# An antibody Fv against a DUF4156 protein from Agarivorans

The starting design was an antibody Fv lying across the strands of its target, a DUF4156 domain-containing protein from Agarivorans, and reaching the helices and loops beside them.

Target: MKKTLLVASAIALLGACSSSAPEQNQGVMITEKSTDVVDCNILGVFNVDPQSLDSDSGKQELSQRVISLKGNAVQLIPLTTAEPELVSAHVYQCPEAS

Starting design: VH: QVQLQESGPGLVKPSETLSLTCTVSGFSIDAYLWHWVRQAPGKGLEWLGVINFEEQPYYNTPFTSRLTISVDTSKNQFSLKLSSVTAADTAVYYCARFDGYDSEHWGQGTLVTVSS VL: EIVLTQSPDFQSVTPKEKVTITCRASQSLDEGLHWYQQKPDQSPKLLIKHATHLESGIPSRFSGSGSGTDFTLTINSLEAEDAATYYCQQIVSMEYTFGQGTKLEIK

All structures and binding effects here were computed rather than measured. Numbering is sequential along each chain; binder residues are marked heavy or light, and unmarked ones belong to the target.

Heavy Y32 and L33 covered the strand from N41 to G44, with heavy Y101 nearby against D39. Heavy F53 and E54 met the region of R65, L69 and K70. Light V92 hydrogen-bonded through its backbone to S88 and H90, light M94 lay over V45 and F46, light H50 rested on V38, and light Q27 reached the loop around T81.

## CDR-H2 and CDR-L3

The first candidate combined heavy N52->D, heavy Y101->S and light S93->R. The tyrosine had leaned on D39, while the asparagine only grazed L43 and L69, and the serine L79, S88 and H90. The variant's predicted grip on the target loosened, and the starting design remained the baseline. No reliable pose emerged, so the lost ring could not be weighed against the new charges.

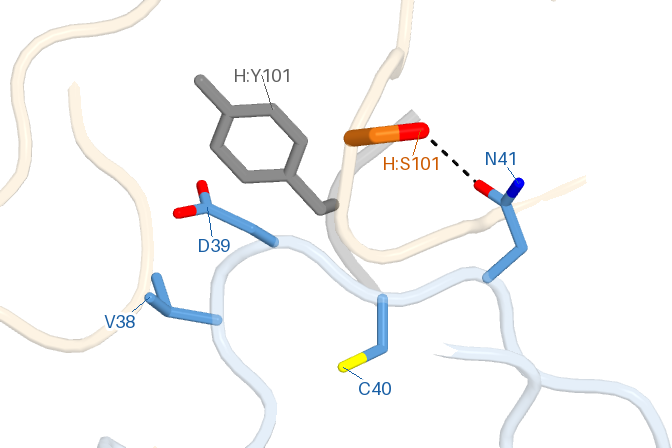
Heavy Y101->S beside V38, D39, C40 and N41, with the old side chain gray, the new one orange and target residues blue. The close-ups each come from a single predicted structure, whose polar contacts are dashed; the text follows the consensus of the predictions, so the two can differ.

Next came heavy E54->L, heavy Q56->E and light I91->F. Heavy E54 had formed a salt bridge with R65 while lying against L69, heavy Q56 had no lasting contact, and light I91 brushed H90. With these replacements, the modelled complex seemed more tightly bound, and it became the baseline.

Heavy L54 now lay against L69, and heavy E56 took over the bridge to R65. Light F91 settled against H90 and hydrogen-bonded to it through the backbone. Elsewhere, the heavy D30 backbone bonded to K70 and heavy D99 met I42. Plausibly it helped to give L69 a nonpolar partner while keeping an acid for R65, though no replacement was tested alone.

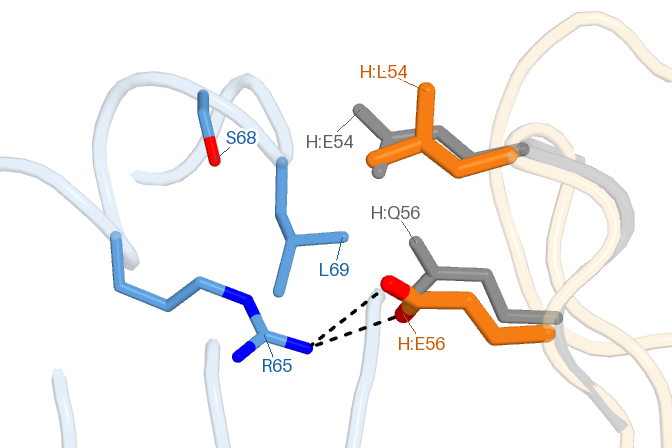
Heavy E54->L and Q56->E with R65, S68 and L69.

Heavy L54->F and light S93->W put aromatic rings in place of the leucine against L69 and the serine skimming L79 and S88. The computed verdict was greatly reduced binding, and both were dropped. The Fv could not be placed with confidence; one or both rings may have been too large for the available space.

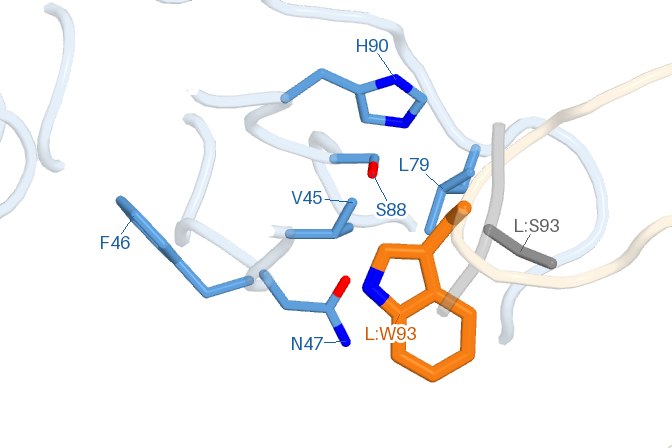
Light S93->W among V45, F46, N47, L79, S88 and H90.

## Around T81, R65 and V38

Light Q27->L was paired with light S93->D. The glutamine had hydrogen-bonded to the backbone of P78, T80 and T81 and rested against L79 and T81, whereas the serine only skirted L79 and S88. Following these replacements, the target was predicted to be bound about as well as by the baseline, which was retained. Light L27 merely grazed T81, and light D93 brushed V45 and S88. The glutamine's bonds may have been worth little, as often happens at exposed loops where water competes.

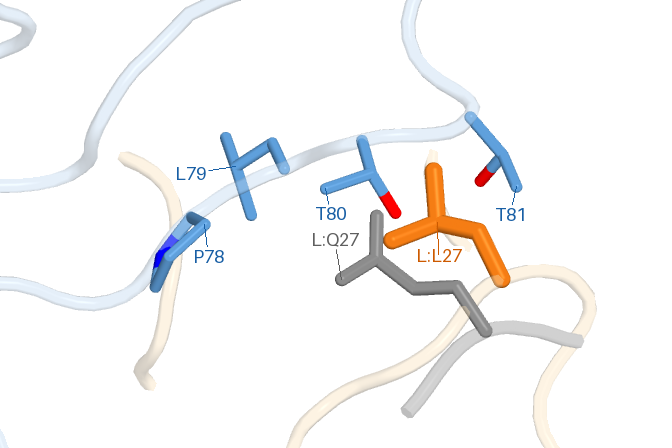
Light Q27->L beside P78, L79, T80 and T81.

Another candidate carried heavy D30->E, heavy E56->Q and light K49->V. Heavy D30 had held K70 by a salt bridge and a backbone hydrogen bond, heavy E56 had paired with R65, and light K49, in the framework, lay at the fringe of V38 and D39. The predicted grip loosened sharply, and the baseline stood. There was no trustworthy pose to inspect. Leaving R65 without an acid at either heavy 54 or heavy 56 was a reasonable suspect, but the other replacements could have contributed.

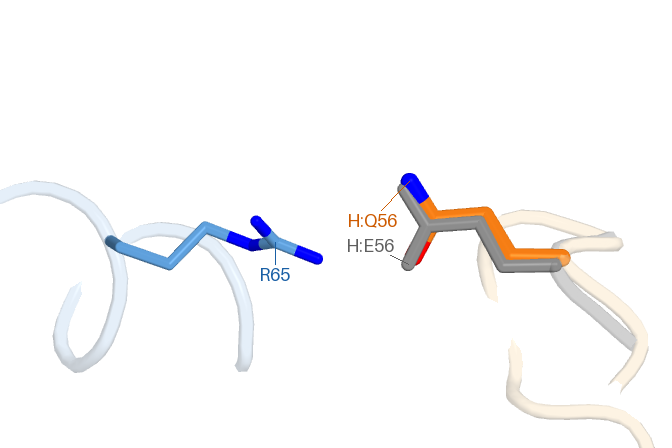
Heavy E56->Q near R65, with the variant laid onto the earlier design's pose.

Heavy Y32->Q, heavy F53->L and light S93->T followed. The tyrosine had hydrogen-bonded to N41 and covered N41 and L43, the phenylalanine lay on L69 and K70, and the serine brushed L79 and S88. With these, the modelled complex seemed about as tightly bound, and none was kept.

Heavy L53 preserved the contacts with L69 and K70, suggesting that a ring was not essential there. Heavy Q32 only skimmed N41 and L43, as light T93 did V45 and L79. The backbone bond from heavy D30 to K70, the contact of heavy D99 with I42 and the bond from light Q27 to P78 disappeared. The contacts did not explain why this cost so little.

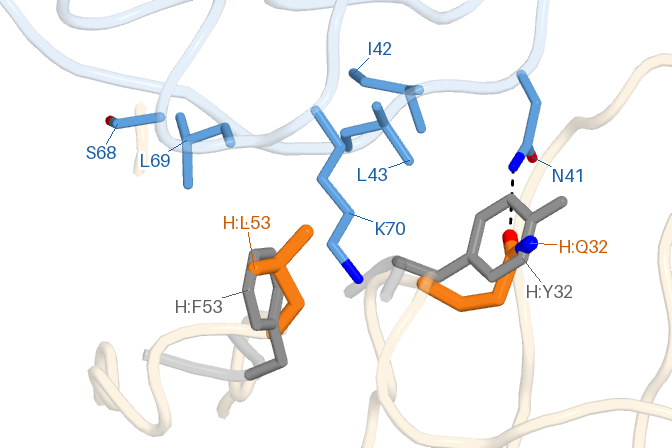
Heavy F53->L and Y32->Q with N41 to L43 and S68 to K70.

Heavy Y58->L, alone, replaced a CDR-H2 tyrosine that hydrogen-bonded to the backbone of V45. The computed verdict was essentially unchanged binding, so the baseline kept its tyrosine. The leucine made no persistent contact, which implied that the bond had added little.

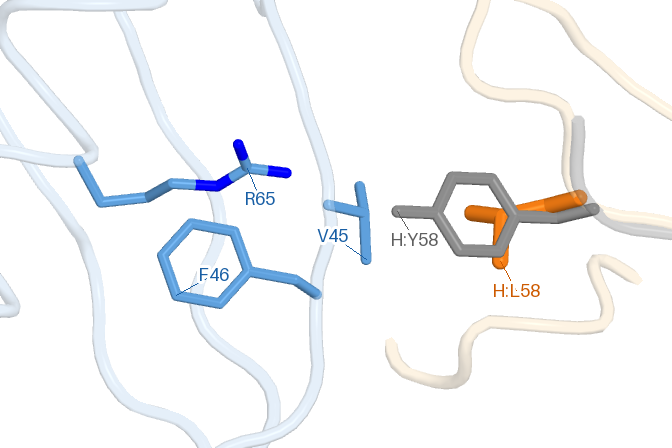
Heavy Y58->L with V45, F46 and R65.

Heavy D30->S and light H53->Y altered the aspartate paired with K70 and a CDR-L2 histidine resting on V38. Following these replacements, the target was expected to be held about as well as before, and the baseline stayed. Light Y53 still covered V38, heavy S30 scarcely reached K70, and heavy D99 moved from I42 to N41. The K70 salt bridge therefore looked dispensable, unless the tyrosine compensated for it.

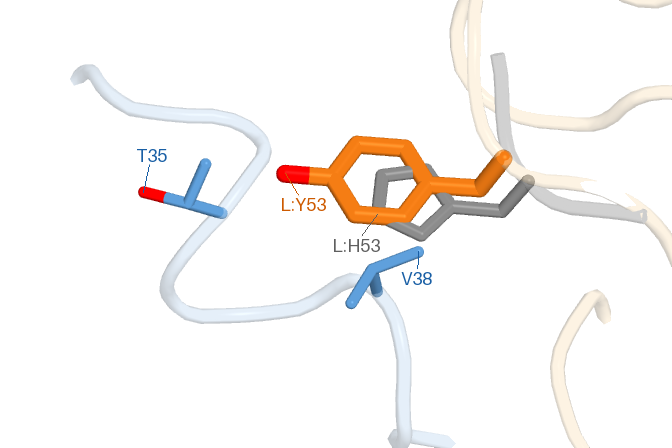
Light H53->Y beside T35 and V38.

## The N41 to V45 strand and its neighbours

Heavy D102->Y and light Y96->V changed residues on the margin of this strand: the aspartate had grazed N41, and the tyrosine I42 and V45. The variant's predicted grip loosened, and it was set aside. Neither new side chain held a steady contact, and the Fv shifted. Hydrogen bonds appeared from heavy Y32 to I42, heavy Y101 to Q75 and light S93 to H90, but heavy Y32 left L43, heavy L33 left G44, and heavy D30 lost its backbone bond to K70. One or both original residues may have helped seat the loops.

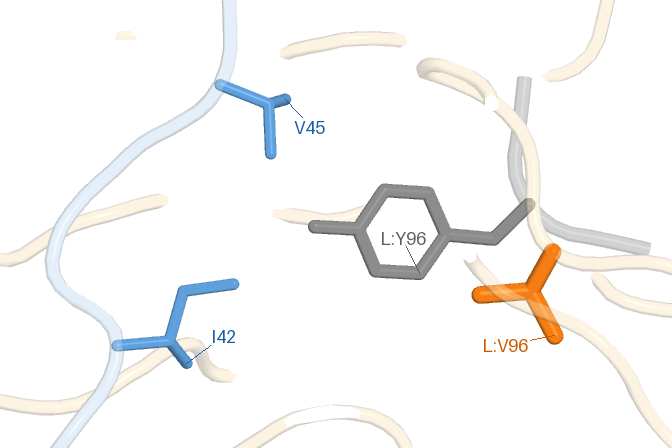
Light Y96->V with I42 and V45.

Heavy L33->I came with heavy D99->G. The leucine in CDR-H1 had spanned I42, L43 and G44, and the aspartate in CDR-H3 had pressed against I42. With this pair, the modelled complex seemed more tightly bound, and it became the baseline. Heavy I33 concentrated on I42, heavy G99 hardly reached it, and light S93 closed onto L79. These contacts did not obviously account for the gain. Removing a carboxylate from beside nonpolar I42 may have eased the cost of shedding water, or glycine may have let the loop relax.

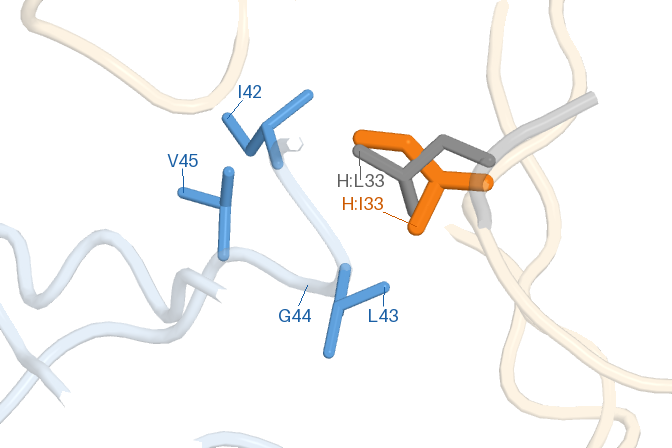
Heavy L33->I against I42, L43, G44 and V45.

The next candidate joined heavy F98->N to light V92->L. The phenylalanine had only brushed I42; the valine had touched I77 while its backbone bonded to S88 and H90. The computed verdict was improved binding, and both were carried forward.

Heavy N98 fitted against I42, and light L92 extended to L79 while keeping the valine's contacts. Heavy Y101 gained a backbone-to-backbone bond with D39 and light H50 engaged S34, although light Q27 let go of P78, L79 and T80. The longer leucine probably covered its hydrophobic patch better, and the smaller asparagine may have let CDR-H3 settle, but their shares could not be separated.

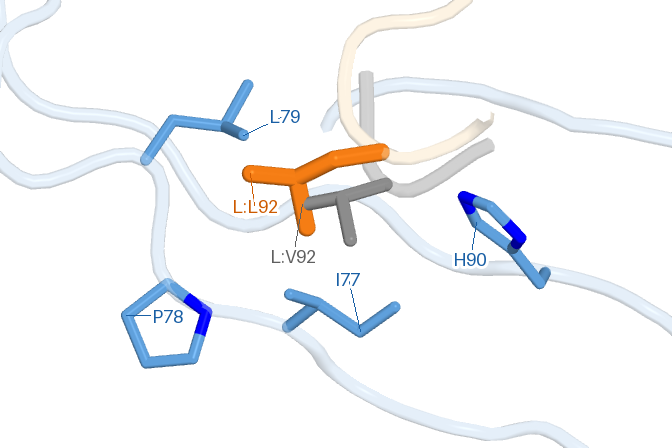
Light V92->L with I77, P78, L79 and H90.

Light Y96->F removed just the hydroxyl from the ring that skimmed I42 and V45. Following this replacement, the target was predicted to be bound better than by the baseline, so it was adopted. Light F96 sat against V45, while heavy D102 drew against N41 and bonded to it through the backbone. Here the credit belonged to a single change. A fully nonpolar ring likely suited V45, whereas the valine tried earlier may have been too short to reach it.

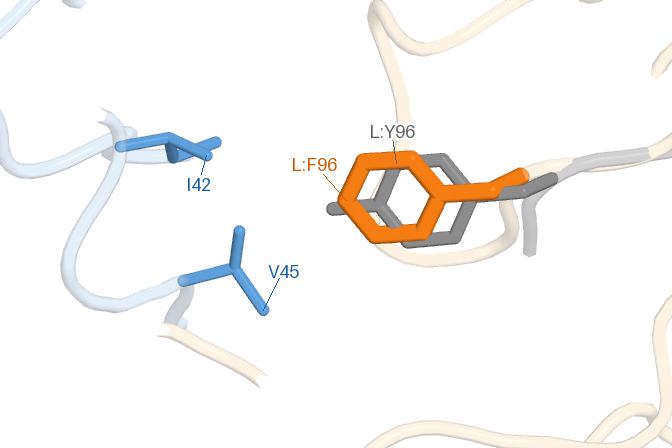
Light Y96->F with I42 and V45.

Heavy W34->L and D102->N changed a tryptophan with no sustained target contact and the aspartate now nestled against N41 and hydrogen-bonded to it. The predicted grip loosened, and neither was kept. Heavy L34 stayed clear of the target, and heavy N102 only grazed N41. The bonds from heavy Y32 to N41 and the heavy D30 backbone to K70 also went, as did the contact of heavy Y101 with C94. Either weaker engagement of N41 or the loss of a tryptophan supporting CDR-H1 from within could have been responsible.

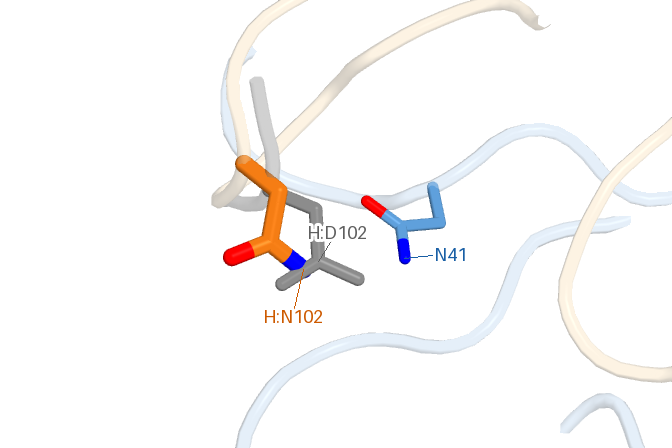
Heavy D102->N beside N41.

Heavy G99->I and light M94->F enlarged a glycine lying lightly along C40, N41 and I42 and a methionine stretched over V45, F46 and N47. The computed verdict was much reduced binding, leaving the baseline in place. Heavy I99 found no stable contact, and light F94 kept V45 and F46 but not N47. Heavy N98 and Y101 made new contacts with I42, and the latter with Y92, but heavy Y32 and G100 lost their bonds to N41 and heavy I33 left L43. A branched residue may have distorted CDR-H3, though the rigid ring at light 94 could also have mattered.

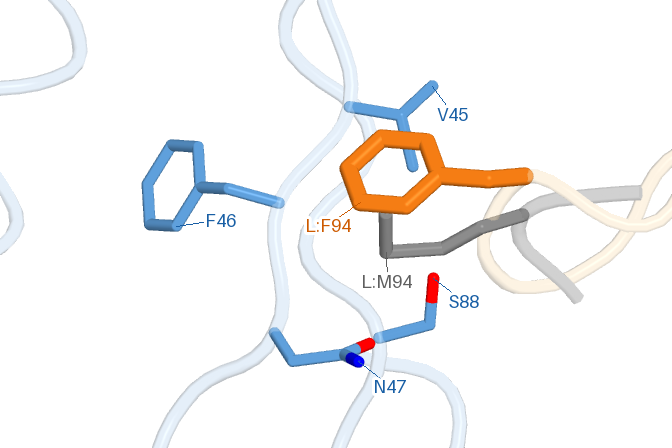
Light M94->F with V45, F46, N47 and S88.

## CDR-L1 and I77

Light G32->A added a methyl group to a residue with no regular target contact. With it, the modelled complex seemed more tightly bound, and the replacement was kept. The alanine just reached I77, while heavy Y101 left C94 and heavy D102 lost its close fit and backbone bond to N41. Those contacts hardly explained the gain; alanine may have steadied CDR-L1 by restricting its backbone.

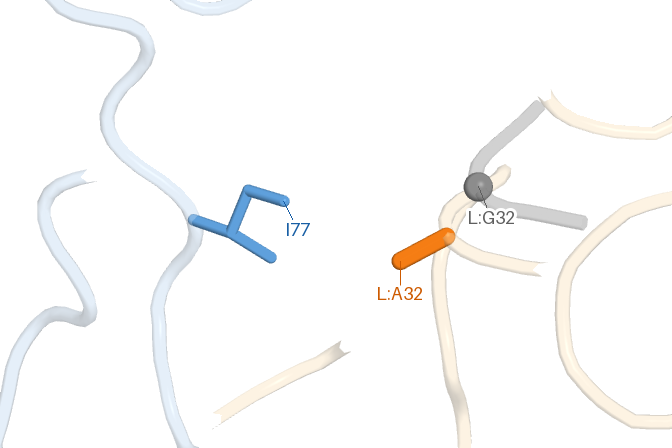
Light G32->A near I77.

## The whole interface

That candidate was the best overall, with a confidently modelled interface and far better predicted binding than the start. It carried heavy L33->I, E54->L, Q56->E, F98->N and D99->G, together with light G32->A, I91->F, V92->L and Y96->F.

Final design: VH: QVQLQESGPGLVKPSETLSLTCTVSGFSIDAYIWHWVRQAPGKGLEWLGVINFLEEPYYNTPFTSRLTISVDTSKNQFSLKLSSVTAADTAVYYCARNGGYDSEHWGQGTLVTVSS VL: EIVLTQSPDFQSVTPKEKVTITCRASQSLDEALHWYQQKPDQSPKLLIKHATHLESGIPSRFSGSGSGTDFTLTINSLEAEDAATYYCQQFLSMEFTFGQGTKLEIK

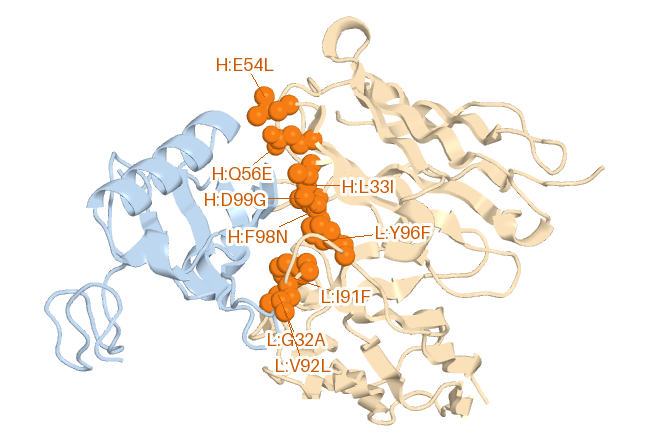
The whole final complex, with the target pale blue, the binder pale orange and side chains that differ from the start as orange spheres.

The predictions favored well-sized nonpolar side chains on the target's hydrophobic patches: heavy I33 on I42 and L43, heavy F53 and L54 on L69, light L92 on I77 and L79, and light M94 and F96 toward V45. Around these they favored an acid at heavy 56 for R65, backbone bonds from light F91 and L92 to the strand bearing H90, and a CDR-H3 with compact residues at heavy 98 and 99 that hydrogen-bonded to D39 and N41. Only phenylalanine at light 96 and alanine at light 32 were predicted to help on their own; the other gains came in groups.

Light 27 and 53 and heavy 58 appeared tolerant of the replacements tried. On the evidence of combined replacements, the predictions argued against leaving R65 without an acid, adding bulk at heavy 54 or 99 or light 93 or 94, shrinking the aromatics at heavy 34, heavy 101 or light 96 to non-aromatic side chains, and replacing heavy D102 beside N41.